# Mutating an antibody Fv against RRP46

The target is RRP46, a component of the RNA-processing exosome complex.

Target sequence: MALMDAGLPLHFLFCGVTCALNPDGHLTLDPNTKQQKESRAVLTFAIESTENKVLTVFSRGTYSTTELQQSIAVAQIAAQKIFTFYRDSVRRRYSKS

The site centres on a helix running from Thr65 to Thr84, where Ala73, Val74, Ile77 and Ala78 form a hydrophobic face edged by glutamines and Lys81. Beside it lie the Asp24–Leu29 segment and the Glu51–Lys53 loop.

Starting Fv: VH: QVQLVQSGAEVKKPGSSVKVSCKASGGSYKILAISWVRQAPGQGLEWMGWIFFNLDLENYAQKFQGRVIITADESSNTAYMELNSLKSEDTAVYYCAKLKLLYEFGPGFHPYLLMDIWGQGTMVTVSS VL: DIVLTQTPLSLPVSLGDQASISCRSSQSLLTSNGNNLLHWYLQKPGQSPKLLIYKVSDRYSGVPDRFSGSGSGTDFTLKISRVEAEDLGVYFCSQSLSYQPFTFGAGTKLELK

In silico complex, binder last:
Amino acid sequence: MALMDAGLPLHFLFCGVTCALNPDGHLTLDPNTKQQKESRAVLTFAIESTENKVLTVFSRGTYSTTELQQSIAVAQIAAQKIFTFYRDSVRRRYSKS
Amino acid sequence: QVQLVQSGAEVKKPGSSVKVSCKASGGSYKILAISWVRQAPGQGLEWMGWIFFNLDLENYAQKFQGRVIITADESSNTAYMELNSLKSEDTAVYYCAKLKLLYEFGPGFHPYLLMDIWGQGTMVTVSS
Amino acid sequence: DIVLTQTPLSLPVSLGDQASISCRSSQSLLTSNGNNLLHWYLQKPGQSPKLLIYKVSDRYSGVPDRFSGSGSGTDFTLKISRVEAEDLGVYFCSQSLSYQPFTFGAGTKLELK
Repeated sequence: MALMDAGLPLHFLFCGVTCALNPDGHLTLDPNTKQQKESRAVLTFAIESTENKVLTVFSRGTYSTTELQQSIAVAQIAAQKIFTFYRDSVRRRYSKS
Repeated sequence: QVQLVQSGAEVKKPGSSVKVSCKASGGSYKILAISWVRQAPGQGLEWMGWIFFNLDLENYAQKFQGRVIITADESSNTAYMELNSLKSEDTAVYYCAKLKLLYEFGPGFHPYLLMDIWGQGTMVTVSS
Repeated sequence: DIVLTQTPLSLPVSLGDQASISCRSSQSLLTSNGNNLLHWYLQKPGQSPKLLIYKVSDRYSGVPDRFSGSGSGTDFTLKISRVEAEDLGVYFCSQSLSYQPFTFGAGTKLELK
């Protein structure tokens, strides 16, 4: 996963999340090069932090509508965890008295 | 129908650790994710964290960060919650709950998690 | 954290009464798709919590139609049209708009007068 700051203020961020689907349809987050090579499909989502929207999708391979829906949902959860962690770290630093 | 069966009650001394298990059974499908919630005697519900099986994706409530470790064993369909450095205020019933991931199409839709099936609870008593 | 405030904390009733429980959220639970991510649980005495209603008004499997939910944004209500003995226990509202952390109201105890 990659986190990108779209500029100031820090509450607008976006994140790249990559998923791989193995031939059995099992999902992997942040696949390494070997996992991607062995996969039936690789999907990368750009997700923004304010409404957790998918801005764009890059994919290769084959996947069903259900597999796409699951991949998007998992990617959005992973992205939100990263955004929440980052915001909490910044908030703690700037809320000191 | 899926059932969540938790390990038995435990009595612990302050400063020790407890590890509660939660085994999913009674269905033909694998559990996607498990959440842990506790309830002190006479009190409300307090979320502790969740884990997604197979995705190396877990999350903890801020209050428990650094003291709780949630793990999962996909092969046995079992999740574990370990709470370290126990204090008397950690006396509670600890529940696991199955997380259902809901995703509906629509502009700006975000997935959400719903705790639909709960285990029977595990009483953990911390006393000297 | 999203704070959920339930009122009342205790609700004494007679069987057959209508009961109404309020849940107020410190921030809107409405998503851009028009869903409010507010849920209700019932914990009967000596039991684990059970899902009753999700997304404000959708009854979970096996839940009688005497249970209904309403509300939007920050203000939500659970109603029981005719209270039965099996309905006694503690009702919790919960939100999953910010799934870290999930938060619960303090609970409303539905009990006999």

Binder residues are marked HC (heavy chain) or LC (light chain) and numbered sequentially along each chain; unmarked residues are the target's. All structures and binding outcomes here are computational estimates, and none has been measured.

## Mutant 1

Glycine goes in place of HC Phe109, whose backbone hydrogen-bonds to Gln76. The mutant ranks about level with the start, which remains the running best. The bond persists, suggesting that the ring contributes little.

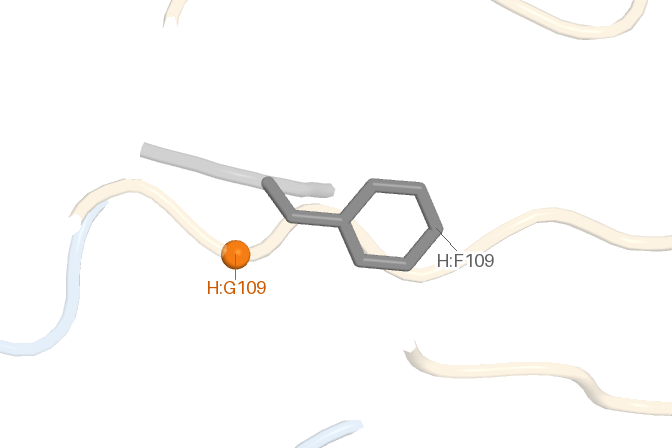
Glycine (orange) in place of HC Phe109 (gray), with no target residue (otherwise blue) near enough to draw. Only one of the repeated predictions is pictured each time, with dashes for its possible hydrogen bonds; a bond that most other predictions lack is treated as absent in the text.

## Mutant 2

Leucine goes in place of HC Ile31, glycine in place of HC Phe109 and alanine in place of HC Pro111. The isoleucine has no steady contact, the phenylalanine bonds to Gln76, and the proline rests on Ala73 and Gln76.

Predicted affinity rises, and this becomes the running best. HC Ala111 keeps the packing and adds a backbone hydrogen bond to Gln76, plausibly through the amide hydrogen that proline lacks. HC Leu31 grazes Val74, and LC Tyr99 gains a bond to Asn52. No single mutation can be credited.

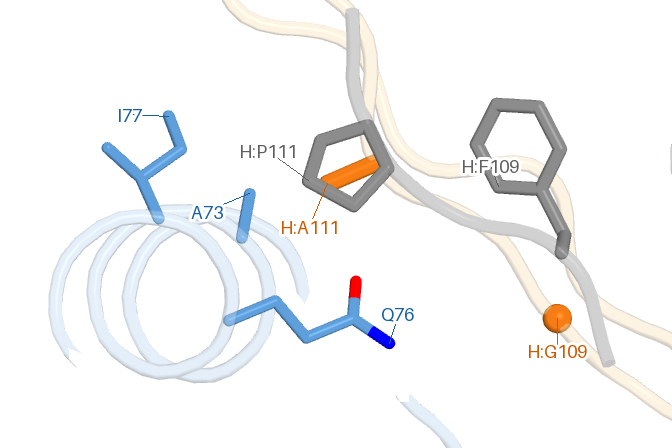
The new HC Ala111 and HC Gly109, with Ala73, Gln76 and Ile77.

## Mutant 3

Leucine goes in place of LC Gln100, which has no lasting target contact. The mutant ranks far worse than the running best. The leucine meets Lys81 and HC Leu55 picks up Leu27, so the contacts do not explain the drop.

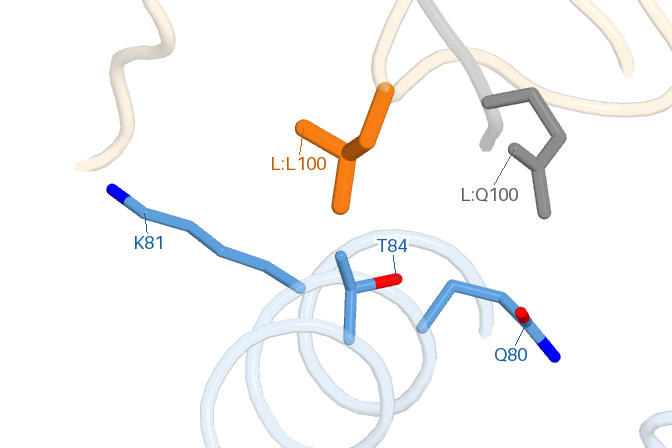
The new LC Leu100 with Gln80, Lys81 and Thr84, the old binder overlaid on the new pose.

## Mutant 4

This mutant has serine in place of HC Phe105, isoleucine in place of HC Gly109 and asparagine in place of LC Tyr99. The phenylalanine covers Thr65 and Gln69, the glycine bonds to Gln76, and the tyrosine touches Asn52, Gln76, Ile77 and Gln80.

It underperforms badly in silico, and no reliable pose emerges. Losing two aromatic contacts at once is a plausible cause.

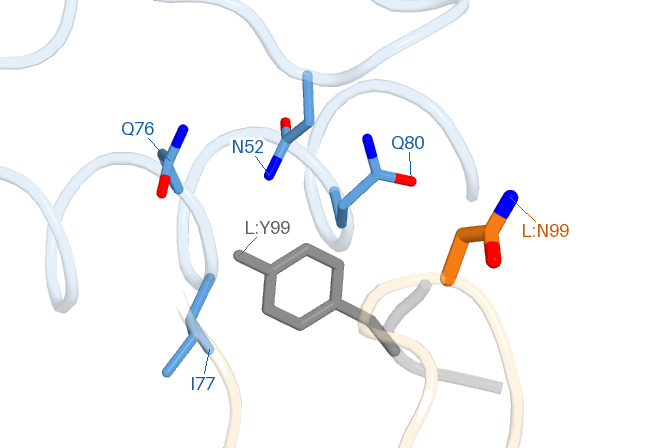
The new LC Asn99, laid onto the earlier pose, with Asn52, Gln76, Ile77 and Gln80.

## Mutant 5

Methionine goes in place of HC Leu113, which lies against Ile77. Superior by the score, this becomes the running best. The methionine keeps that contact, while HC Leu31 settles on Val74, HC Leu55 reaches Leu27 and HC Phe105 reaches Leu68. An unbranched, flexible side chain may let the surrounding loops seat more closely.

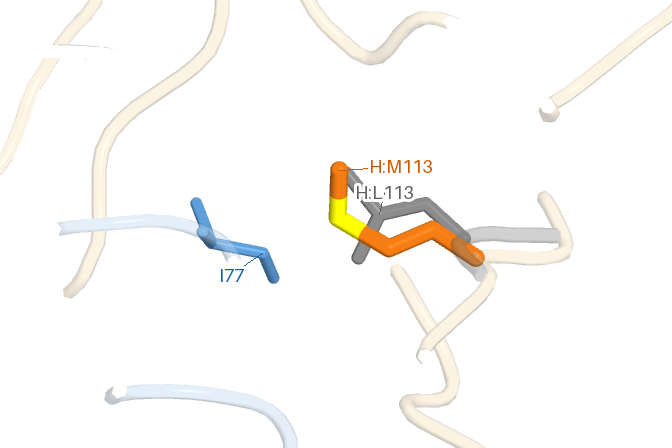
Methionine in place of HC Leu113, beside Ile77.

## Mutant 6

Glutamate goes in place of each of HC Tyr103, HC Gly109 and LC Ser32. The tyrosine bonds to Gln69 and touches Ile72 and Gln76, the glycine bonds to Gln76, and the serine touches Glu51.

Predicted affinity falls sharply, with no trustworthy pose. Burying charge against the helix, or placing it near acidic Glu51, could be responsible.

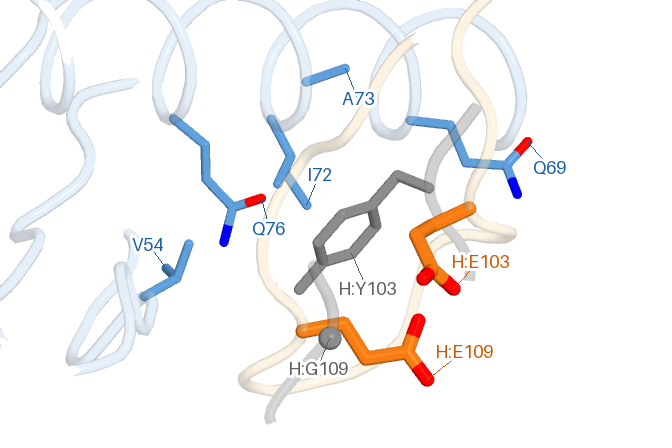
The new HC Glu103 and HC Glu109, laid onto the earlier pose, with Gln69, Ile72 and Gln76.

## Mutant 7

Serine goes in place of HC Gly109, a backbone partner of Gln76. The ranking is essentially unchanged, and the running best keeps glycine. The bond survives again, as expected of a main-chain interaction.

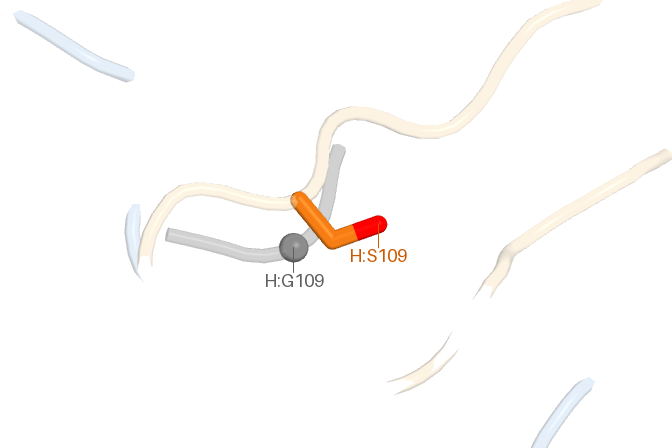
Serine in place of HC Gly109, with no target residue near enough to draw.

## Mutant 8

Phenylalanine goes in place of HC Leu55, proline in place of HC Leu57 and histidine in place of HC Gly109. Together the leucines cover Leu27 through Leu29, Val74 and Ala78; the glycine bonds to Gln76.

The result is far inferior by the score. The pose shifts, HC Pro57 loses steady contact, HC Phe55 retains only Leu29 and Val74, and HC His109 bonds to the backbone of Val54 instead. The leucines probably fit this patch better, though the histidine may share the blame.

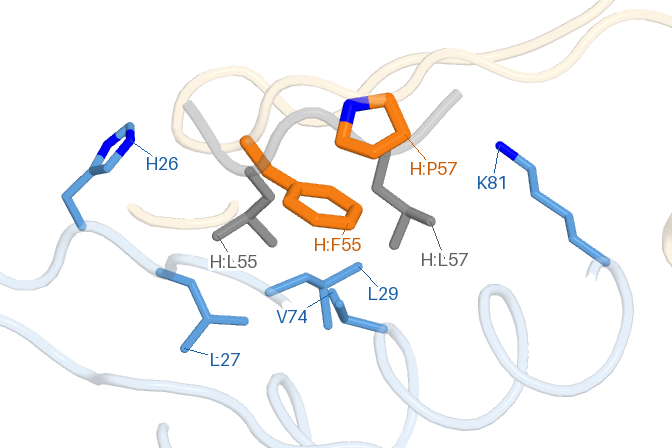
The new HC Phe55 and HC Pro57 with Leu27, Leu29 and Val74, the old binder overlaid on the new pose.

## Mutant 9

Here phenylalanine stands in place of HC Leu57, tyrosine in place of HC Phe105 and valine in place of LC Tyr99. The old residues touch, respectively, Leu29 and Ala78; Thr65, Leu68, Gln69 and Ile72; and Ile77 and Gln80.

The mutant ranks far worse. HC Phe57 adds Ile77 and Lys81, but HC Tyr105 only brushes Gln69, and LC Val99 makes just a backbone bond to Gln80. The lost packing seems to outweigh the gains.

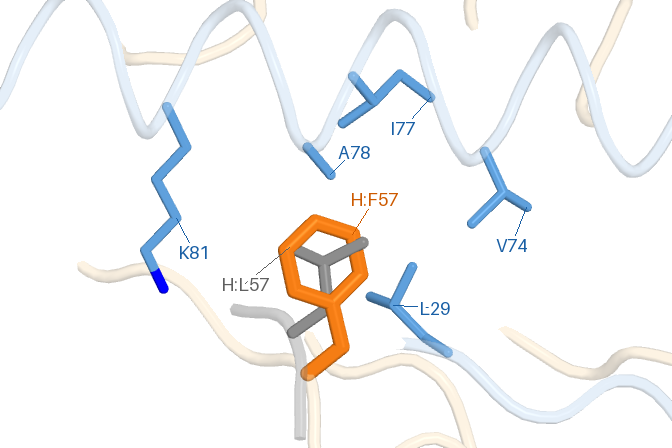
The new HC Phe57 with Leu29, Ile77, Ala78 and Lys81.

## Mutant 10

Arginine goes in place of HC His110, which lightly contacts Glu51, Asn52 and Gln76. Predicted affinity falls steeply. The arginine grazes only Gln76, and HC Tyr103 gains packing against Gln69. Such small changes leave the loss unexplained.

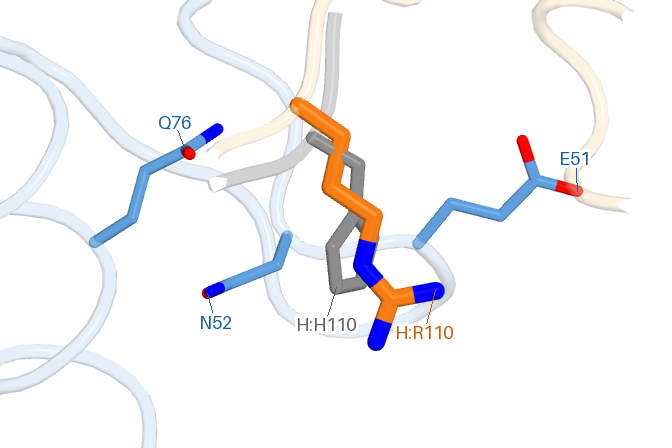
Arginine in place of HC His110, with Glu51, Asn52 and Gln76.

## Mutant 11

Isoleucine goes in place of HC Leu31, histidine in place of HC Leu55 and glutamate in place of HC Leu102. The first two leucines share Val74, the second also covers Leu27 through Leu29, and the third skims Ala73.

In silico the mutant underperforms heavily and cannot be placed reliably. Polar side chains likely suit this hydrophobic surface poorly.

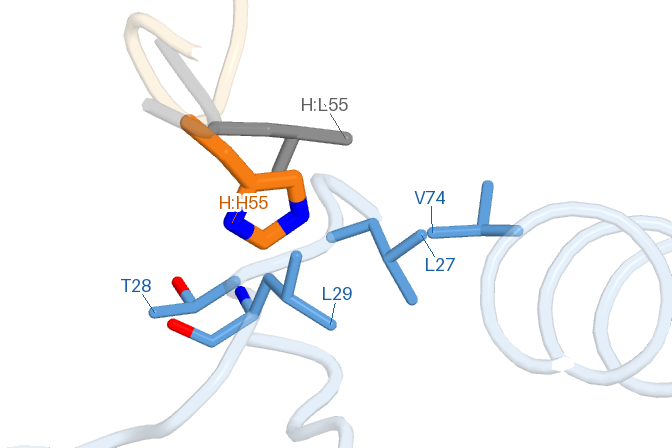
The new HC His55, laid onto the earlier pose, with Leu27, Thr28, Leu29 and Val74.

## Mutant 12

This mutant carries phenylalanine in place of HC Leu57, histidine in place of HC Asn59 and proline in place of HC Ala111. The leucine touches Leu29 and Ala78, the asparagine brushes Lys81, and the alanine meets Ala73 and bonds to Gln76.

It is much inferior by the score. In a shifted pose, HC Phe57 moves to Ile77 and Lys81, HC His59 has no steady partner, and both HC Gly109 and HC Pro111 lack their bonds to Gln76. Proline's missing amide hydrogen may explain part of this.

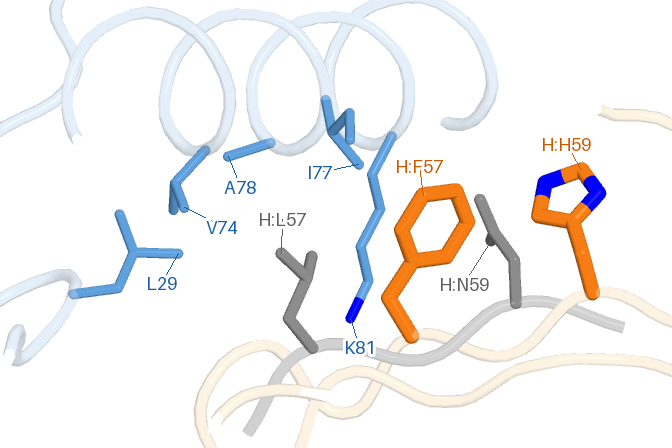
The new HC Phe57 and HC His59, with Leu29, Ile77 and Lys81.

## Mutant 13

Histidine goes in place of HC Trp50, and tryptophan in place of both HC Leu101 and HC Phe105. The first two old residues share Ile77, the leucine also meets Ala73, and the phenylalanine lies along the helix from Thr65 to Ile72.

The mutant ranks far worse, without a dependable pose. The new tryptophans may crowd the helix, while histidine may cover Ile77 less well.

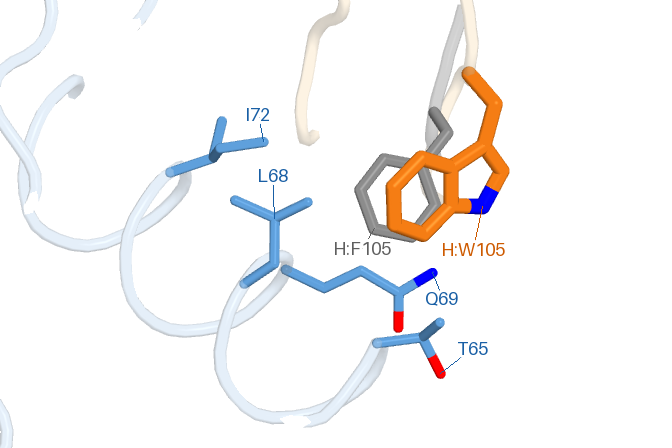
The new HC Trp105 with Thr65, Leu68, Gln69 and Ile72.

## Mutant 14

Leucine goes in place of LC Gln100, which in the current running best grazes Gln80. Predicted affinity again falls a long way. The leucine only skims Lys81 and Thr84, and HC Leu31 loses Val74, hinting at poorer seating.

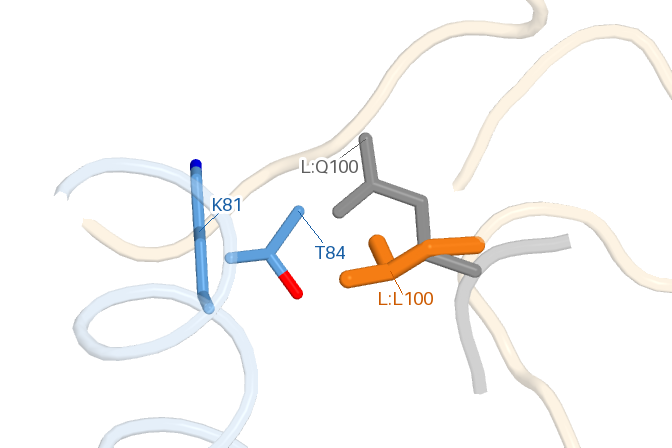
Leucine in place of LC Gln100, with Lys81 and Thr84.

## Mutant 15

Arginine goes in place of HC His110, leucine in place of LC Gln100 and threonine in place of LC Pro101. The histidine lightly contacts Glu51, Asn52 and Gln76, the glutamine grazes Gln80, and the proline has no steady contact.

The combination outperforms the running best in silico and replaces it. LC Leu100 now lies against Gln80 and Lys81, and LC Tyr99 gains Asn52 and Gln76, although some HC packing is lost. HC Arg110 only brushes Gln76, and LC Thr101 stays off the target.

The arginine and leucine each rank far worse alone, so context matters. Removing the proline may free the loop to seat the leucine, but the threonine is never tested separately.

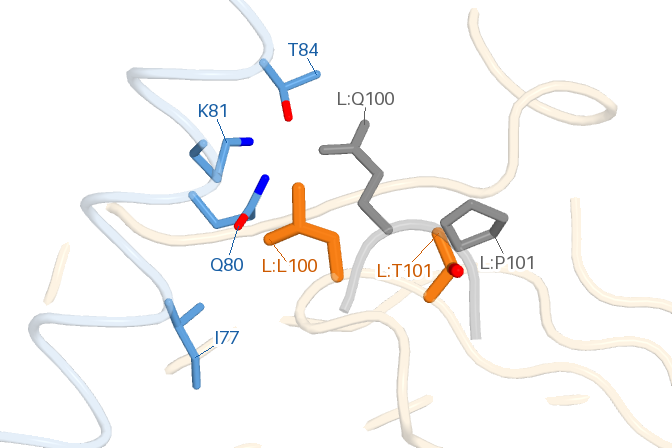
The new LC Leu100 and LC Thr101, with Ile77, Gln80, Lys81 and Thr84.

## Mutant 16

Leucine goes in place of HC Phe52, glycine in place of HC Ala111 and phenylalanine in place of LC Tyr99. The old residues contact, respectively, Ile77; Ala73 and Gln76; and Asn52, Gln76 and Gln80.

By the score, this mutant is far inferior. HC Leu52 merely skims Val74 and Ile77, HC Gly111 keeps its bond but loses Ala73, and LC Phe99 trades Asn52 and Gln80 for Ile77. Trimming these side chains probably loosens the fit.

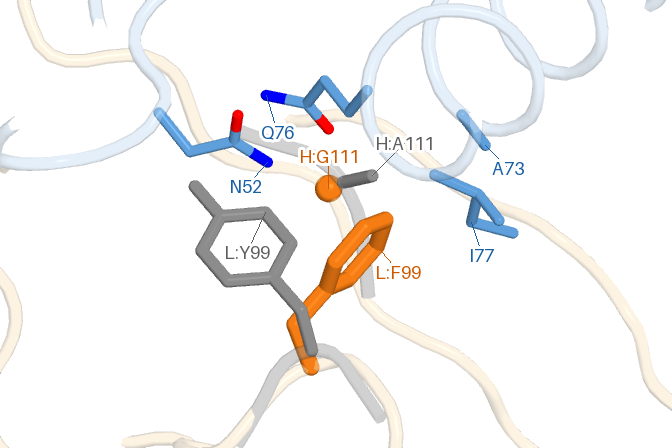
The new LC Phe99 and HC Gly111 with Asn52, Ala73, Gln76 and Ile77, the old binder overlaid on the new pose.

## Mutant 17

Alanine goes in place of HC Glu58, leucine in place of HC Gly109 and asparagine in place of LC Leu100. The glutamate and glycine make backbone bonds to Lys81 and Gln76, respectively, and the old leucine touches Gln80 and Lys81.

Predicted affinity falls greatly. HC Leu109 gains Val54 and Ile72, but the pose shifts, LC Asn100 disengages, HC Ala58 only grazes Lys81, and contacts with Asp24 through His26 are lost. The local gain apparently cannot offset losses at both edges.

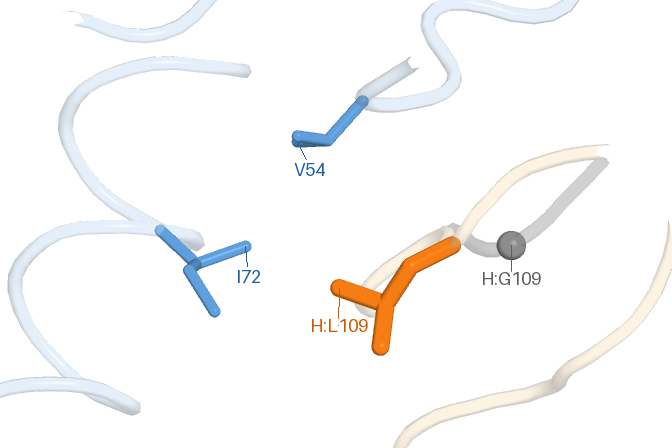
The new HC Leu109 with Val54 and Ile72, the old binder overlaid on the new pose.

## What this target wants

Mutant 15 is the overall best and ranks far better than the start. It carries HC Leu31, HC Gly109, HC Arg110, HC Ala111, HC Met113, LC Leu100 and LC Thr101.

Final Fv: VH: QVQLVQSGAEVKKPGSSVKVSCKASGGSYKLLAISWVRQAPGQGLEWMGWIFFNLDLENYAQKFQGRVIITADESSNTAYMELNSLKSEDTAVYYCAKLKLLYEFGPGGRAYMLMDIWGQGTMVTVSS VL: DIVLTQTPLSLPVSLGDQASISCRSSQSLLTSNGNNLLHWYLQKPGQSPKLLIYKVSDRYSGVPDRFSGSGSGTDFTLKISRVEAEDLGVYFCSQSLSYLTFTFGAGTKLELK

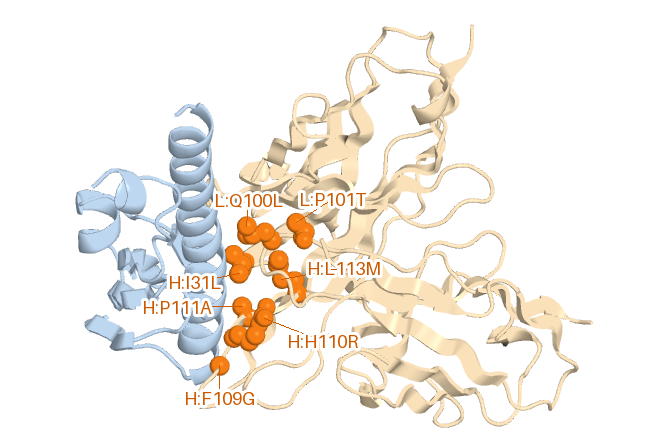
The final complex, with the target pale blue, the binder pale orange and the mutated side chains as orange spheres.

The predictions favor hydrophobic cover along the helix: HC Trp50, HC Phe52 and flexible HC Met113 around Ile77, leucines at HC 55, 57 and 101 across Leu29, Ala73, Val74 and Ala78, and aromatic HC Tyr103 and HC Phe105 near Gln69. They also favor backbone hydrogen bonds to Gln76 from HC Ala111 and from HC 109, where glycine, serine and phenylalanine fare similarly. Near Gln80 they prefer LC Tyr99, and LC Leu100 only when accompanied by LC Thr101 and HC Arg110.

They disfavor polar or charged replacements on the hydrophobic face, resized aromatic contacts, and proline at HC 57 or 111. These cautions come from combined mutations, so individual blame remains uncertain.